Nanobody variants against a Flavobacterium nuclear transport factor 2 family protein

The target was a nuclear transport factor 2 family protein from Flavobacterium, possibly a single domain of it: MKIIIKFRFPMSNTIPRTHQDVILQAEIELLKALTNNDKELLEKVIHEDIVYTNENGETFIGRNKLQINDMKVMNITFLEILEREINIFNNVAIVNTLEKRDGTFLGIAFKANYRVTRTWKFYGKRWLLIAASTVLI

The starting nanobody, numbered sequentially along its chain, was: QVQLQESGGGLVQPGGSLRLSCAASGDIFNIYAMGWYRQSPGKQRELVATILDDGRIYHVYSVKGRFTISRENAKNAWYLQMNSLKPEDTGVYYCHAVNDDGVPSWGQGTQVTVSS

This is the structural model for those sequences.
Amino acid sequence: MKIIIKFRFPMSNTIPRTHQDVILQAEIELLKALTNNDKELLEKVIHEDIVYTNENGETFIGRNKLQINDMKVMNITFLEILEREINIFNNVAIVNTLEKRDGTFLGIAFKANYRVTRTWKFYGKRWLLIAASTVLI
Amino acid sequence: QVQLQESGGGLVQPGGSLRLSCAASGDIFNIYAMGWYRQSPGKQRELVATILDDGRIYHVYSVKGRFTISRENAKNAWYLQMNSLKPEDTGVYYCHAVNDDGVPSWGQGTQVTVSS
């Protein structure tokens, strides 16, 4: 089922979270960790065996291989979600976004829009990111 | 300050090979990434290949299997071996280095032309 999430919830903190709310919170934590270069938070939300394909078609296997681990290589300074769809398949969630990203790559400034697909899997206590891919728009 | 000097560009037919060289001088002790970018007329400069001081390599997919980046630390030099060249590889190739502060240095560029 395809769901577009547009709204913030409500006035009361007693409203139960849905599975979609849990995935949205995981997405927010990830994106905050990316823009703050928060390595500890990245290690809590990204699976150690993640598979990531970047905009150049290069694939990285393993959290310790990601370009975002090294601010000298990749430093995302601004990230805005323009569109988000969350599709949940039992213990797997697939999120597709249109994102605007600003930053530097190997010392070169960039500002661009990306179509991103992220795959999350539930591991008993939390959802972890297990795959992601980006396409430059 | 880091000074970079490219050599090895030229005219070559499709399917041919070239080897680009870059020599670094000046404040070379904090260079942590070194590589090559290219620019075709009317287009933005794009990554070709970069090698880091820890051996990690990044490259654009279109050159995978055809281009090989290497370095020779004793000479403060790095190289781009370009095989199976195609007309779309035509452009000005810039030697590139990044220091520990993330500041890039560029060479003047060398023309590579792939044409029959």

All structures and binding effects described here were computed, not measured.

Variant 1 made the replacements D101S and G102L in CDR3 of the starting nanobody. Asp101 had no steady target contact, and Gly102 only grazed the target's Gly107. The pair was predicted to improve binding and became the reference, the best design so far. Ser101 stayed free, while Leu102 packed against target Lys72, probably by covering the hydrocarbon part of the lysine, although neither replacement was tried alone. The binder's Tyr32 moved its hydrogen bond from the Lys72 backbone to Asp70. Its His96 lost a hydrogen bond to the Leu106 backbone, and its Pro104 left Gly107.

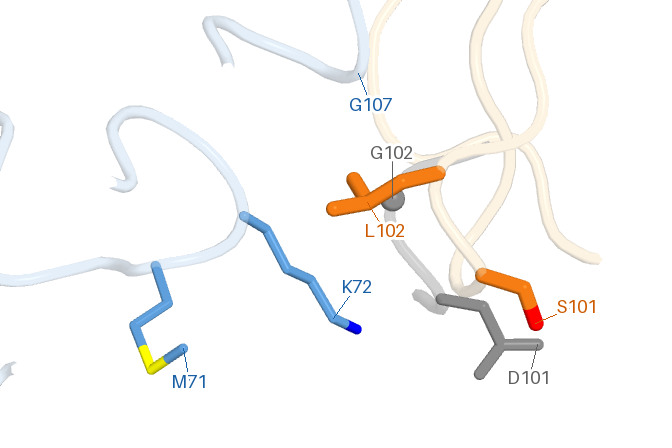
G102L and D101S near target Met71, Lys72 and Gly107, with old side chains in gray, new ones in orange and target residues in blue. Throughout, dashed lines are the polar contacts of just the one model drawn; a bond that most other predictions lack is treated as absent in the text.

Variant 2 combined Y58F and L102V. Tyr58, in CDR2, had rested on the target's Glu58, Phe60, Gln67 and Val73, and Leu102 on Lys72. The result was a predicted loss. Phe58 kept Phe60 and Val73 but gave up the polar Glu58 and Gln67, and Val102 merely brushed Gly107. The Tyr32 bond to Asp70 and the contact of binder Leu47 with Phe105 also disappeared. The missing hydroxyl, the shorter reach of valine, or both may have been responsible.

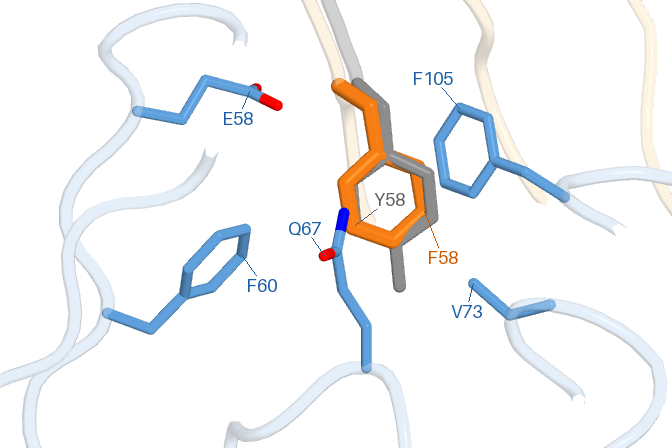
Y58F with target Glu58, Phe60, Gln67, Val73 and Phe105.

Variant 3 changed the same two reference residues, with the same partners, through Y58L and L102F. It was predicted to impair binding. Leu58 touched only Val73 and Leu106, while Phe102 still lay against Lys72. That lysine traded its salt bridge with binder Asp100 for one with Asp53, and the hydrogen bonds of Tyr32 and His96 returned to their starting arrangement. Leucine probably could not span the surface that the tyrosine ring had covered.

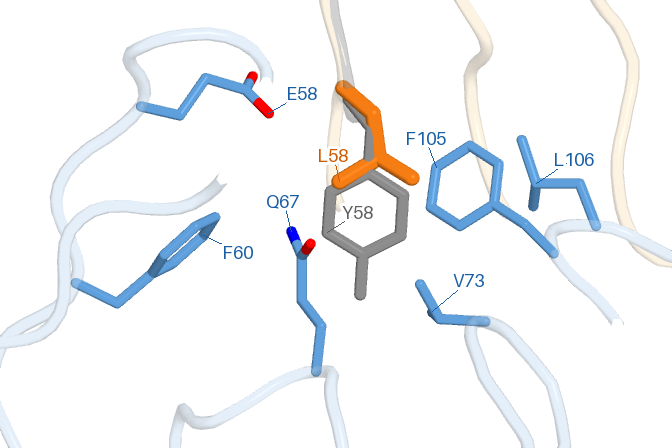
Y58L with target Glu58, Phe60, Gln67, Val73, Phe105 and Leu106.

Variant 4 carried H96L and L102Q in CDR3, where His96 had packed on target Ile108 and Leu102 on Lys72. A large predicted loss followed. Leu96 found no steady partner, although Gln102 maintained the Lys72 contact. Tyr32 switched back to the Lys72 backbone and binder Tyr61 left Gly57, while Tyr58 picked up Phe105 and Pro104 regained Gly107. Leucine may have fitted beside Ile108 less well than the flat histidine ring, but the glutamine could also have contributed.

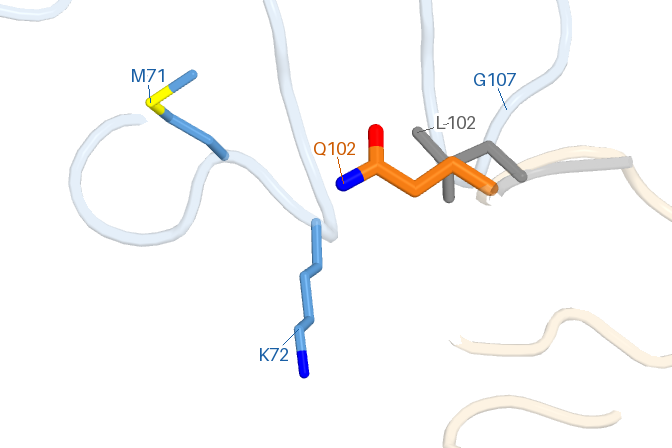
L102Q with target Met71, Lys72 and Gly107.

Variant 5 had the single replacement Y32L. This CDR1 tyrosine had hydrogen-bonded to target Asp70 and packed against Lys72 and Leu106. Binding was predicted to be strongly impaired. Leu32 retained only Lys72, and the binder's Asp100 lost its salt bridge, though Leu102 gained Gly107. The position seemed to need the reach and hydroxyl of tyrosine to engage both target loops.

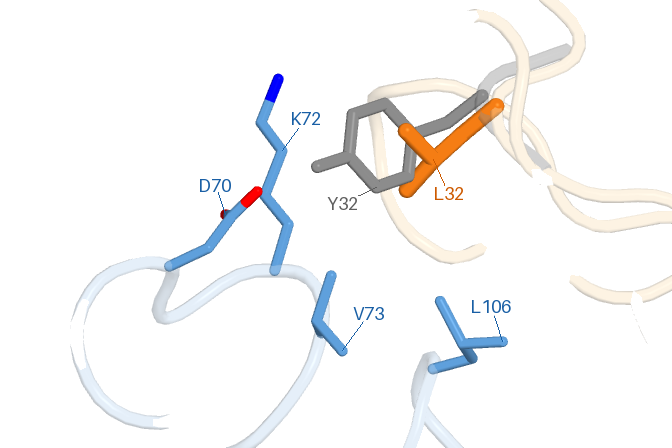
Y32L with target Asp70, Lys72, Val73 and Leu106.

Variant 6 paired Y32N with Y58D, replacing the tyrosine beside target Asp70, Lys72 and Leu106 and the one over Glu58, Phe60, Gln67 and Val73. The predicted loss was large. The complex could not be modelled with confidence, so no new contacts could be assigned. Short polar side chains would offer much less packing surface, and Asp58 might have been repelled by the target's Glu58.

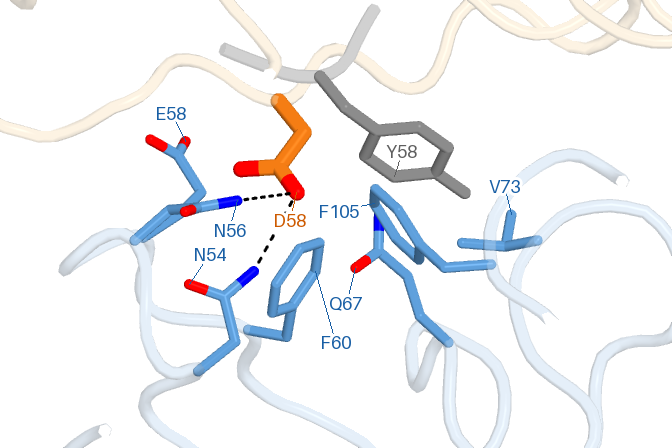
Y58D with target Asn56, Glu58, Phe60, Gln67 and Val73.

Variant 7 introduced F29S in CDR1 and D53N in CDR2. Neither original residue had touched the target consistently. This was a predicted gain, and the variant became the reference, keeping D101S and G102L. Ser29 and Asn53 made no steady contacts either, but the backbone of binder Asp100 added a hydrogen bond to Lys72. Any effect was presumably indirect, through loop shape or charge, and could not be assigned to either replacement.

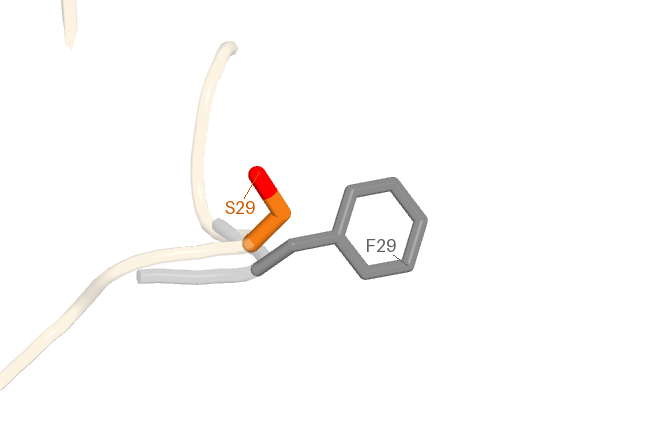
F29S, with no target residue near enough to be drawn.

Variant 8 made the replacements L52I and L102K. Leu52, in CDR2, had packed on target Leu106, and Leu102 on Lys72. Together they were predicted to impair binding severely. Ile52 barely reached Val73 and Leu106, and Lys102 only skimmed Gly107. The binder's Tyr32 and Ala33 also left Leu106, and Tyr58 left Glu58. Branching near the backbone may have disturbed the cluster around Leu106, and the new lysine may have been repelled by Lys72.

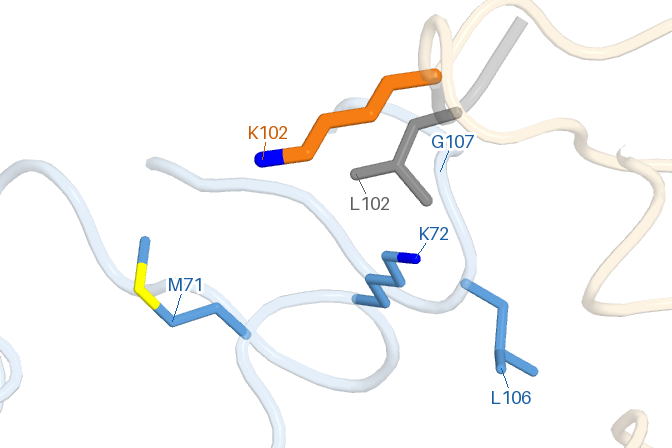
L102K with target Met71, Lys72, Leu106 and Gly107.

Variant 9 combined T50G and D100Y. Thr50, in CDR2, had rested against target Leu106, while Asp100 held Lys72 through a salt bridge and a backbone hydrogen bond. The outcome was a large predicted loss, with no reliable placement of the nanobody. Glycine would leave a gap beside Leu106 and tyrosine would remove the charge pairing, and either might have been enough.

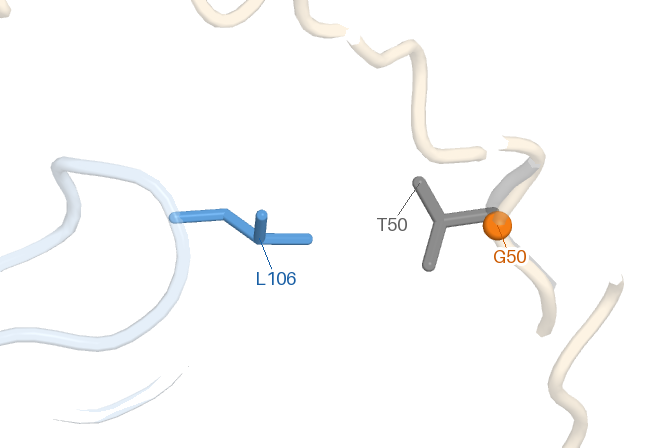
T50G beside target Leu106, with the variant laid onto the reference pose.

Variant 10 tested Y32I alone, again replacing the partner of target Asp70, Lys72 and Leu106. It was predicted to impair binding greatly. Ile32 hardly touched Lys72, and the disturbance spread to CDR2, where Leu52 left Leu106 and Tyr58 left Glu58 and Phe60. As with leucine, hydrophobicity alone appeared to be no substitute for the ring and its hydroxyl.

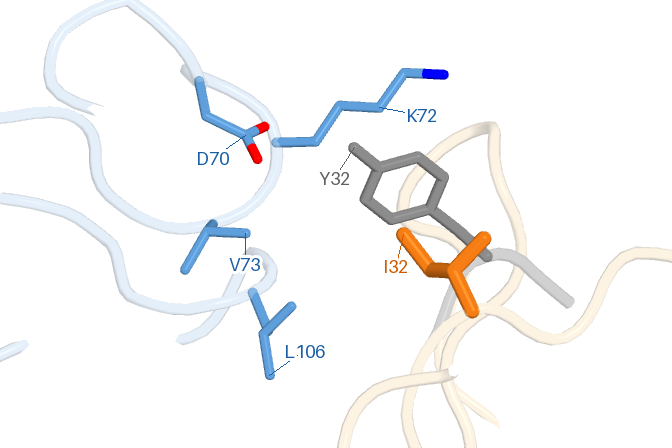
Y32I with target Asp70, Lys72, Val73 and Leu106.

Variant 11 carried R56S and Y58R in CDR2. Arg56 had formed a salt bridge with target Asp70, and Tyr58 had covered Glu58, Phe60, Gln67 and Val73. A large loss was predicted, and the modelled arrangement was too uncertain to read. Serine could not supply the charge for Asp70, and a flexible arginine probably suited Phe60 and Val73 poorly.

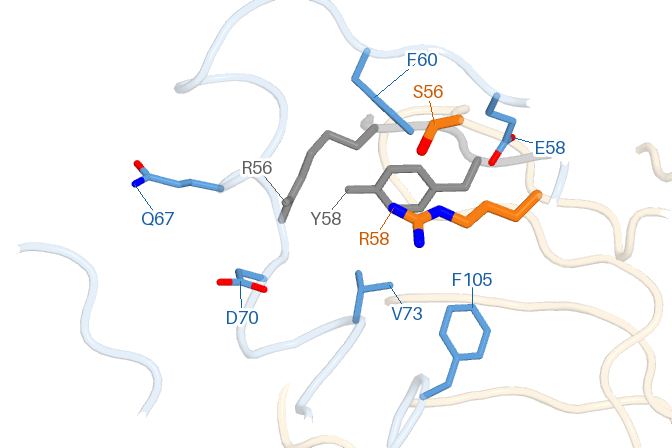
Y58R and R56S with target Glu58, Phe60, Gln67, Asp70 and Val73.

Variant 12 paired L52Y with R56D, changing the leucine against target Leu106 and the arginine opposite Asp70. Predicted binding was greatly impaired, again without a dependable model of the complex. Asp56 would set one negative charge against another, and Tyr52 may have been too bulky for the space beside Leu106.

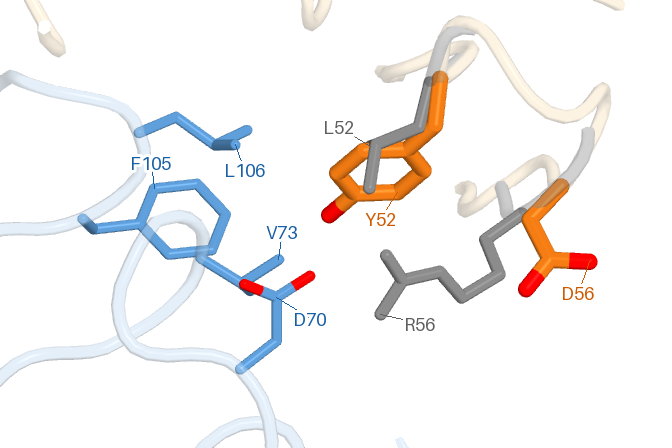
L52Y and R56D near target Asp70, Val73, Phe105 and Leu106, with the variant laid onto the reference pose.

Variant 13 restored two starting residues through S29F and L102G. Ser29 had no steady partner, whereas Leu102 had packed on target Lys72. The combination gave a predicted loss. Phe29 remained free, and Gly102 only grazed Gly107. The binder's Tyr32, Ala33 and Leu52 all left Leu106, although Tyr32 packed on Asp70 and His96 and Pro104 recovered their starting contacts. This was consistent with a useful role for Leu102, without excluding one for Ser29.

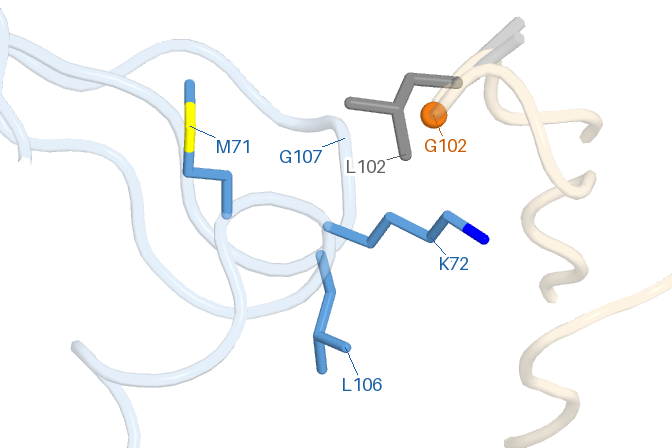
L102G with target Met71, Lys72, Leu106 and Gly107.

Variant 14 made the single replacement M34Y, at a CDR1 position with no steady target contact. It was predicted to improve binding and became the reference, retaining the replacements from variants 1 and 7. Tyr34 had no steady contact either, and the interface offered no explanation. This position usually points into a nanobody's core, so it may have influenced how neighboring Tyr32 and Ala33 were held.

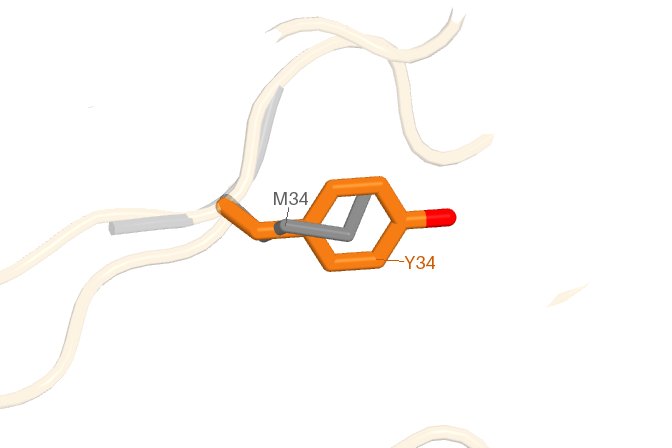
M34Y, with no target residue close enough to be shown.

Variant 15 combined L52F and Y58S. Leu52 had lain against target Leu106, and Tyr58 against Glu58, Phe60, Gln67 and Val73. The predicted loss was large. Phe52 made only glancing contact with Val73 and Leu106, and Ser58 hydrogen-bonded to Glu58 without the former packing. On the binder, Thr50 left Leu106, Arg56 lost its salt bridge and His59 lost its backbone bond to Glu58. New contacts from Tyr32 to Val73 and from Lys64 to the Asn56 backbone apparently did not make up for the loosening of CDR2.

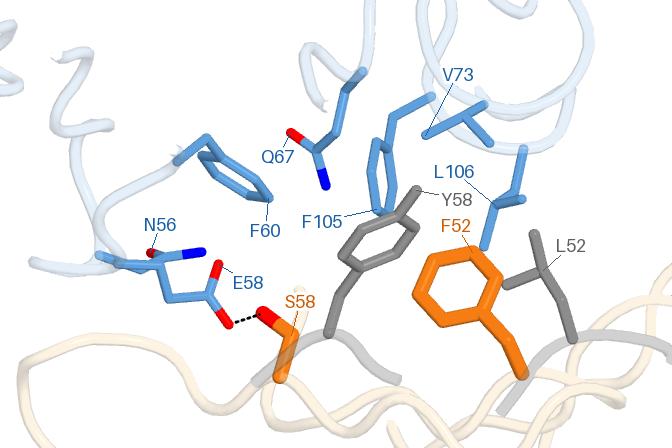
Y58S and L52F with target Glu58, Phe60, Gln67, Val73 and Leu106.

The best design overall was variant 14, carrying F29S, M34Y, D53N, D101S and G102L. It showed a large predicted gain over the start and a confidently modelled interface.

Its sequence was: QVQLQESGGGLVQPGGSLRLSCAASGDISNIYAYGWYRQSPGKQRELVATILNDGRIYHVYSVKGRFTISRENAKNAWYLQMNSLKPEDTGVYYCHAVNDSLVPSWGQGTQVTVSS

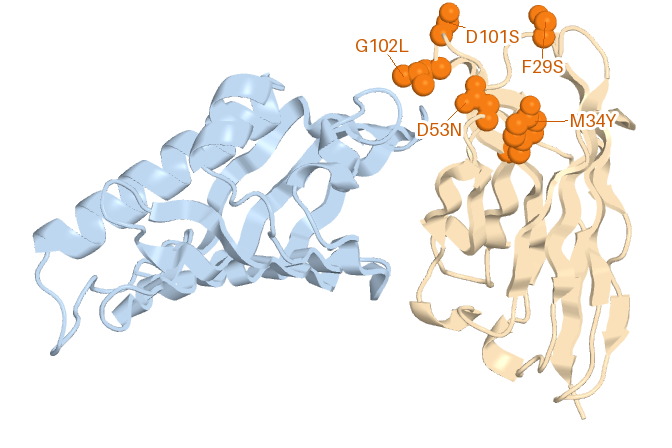
The final complex, with the target in pale blue, the binder in pale orange and side chains that differ from the start as orange spheres.

The predictions favored a binder that gripped two target loops. At Asp70 and Lys72, they favored complementary charges from Arg56 and Asp100, a hydrogen-bonding aromatic at position 32, and leucine at 102 along the lysine. Around Leu106, they favored close packing by Tyr32 and the small to medium side chains of Ala33, Thr50, Leu52 and Val98. Tyrosine was preferred at binder position 58, over the mixed polar and nonpolar patch of Glu58, Phe60, Gln67 and Val73. The binder's Tyr37, His96 and Trp106 covered Ile108, its Leu47 covered Phe105, and its His59 to Tyr61 ran along target Asn56 to Glu58, forming backbone hydrogen bonds.

The predictions argued most directly against aliphatic replacements of Tyr32. Variants that replaced Tyr58, reshaped Leu52, stripped Thr50, exchanged His96, removed the paired charges or put like charges near Asp70 or Lys72 also fared worse, though always with another replacement present. Away from the interface, the predictions favored Tyr34 and the pairing of Ser29 with Asn53, for reasons the contacts left open.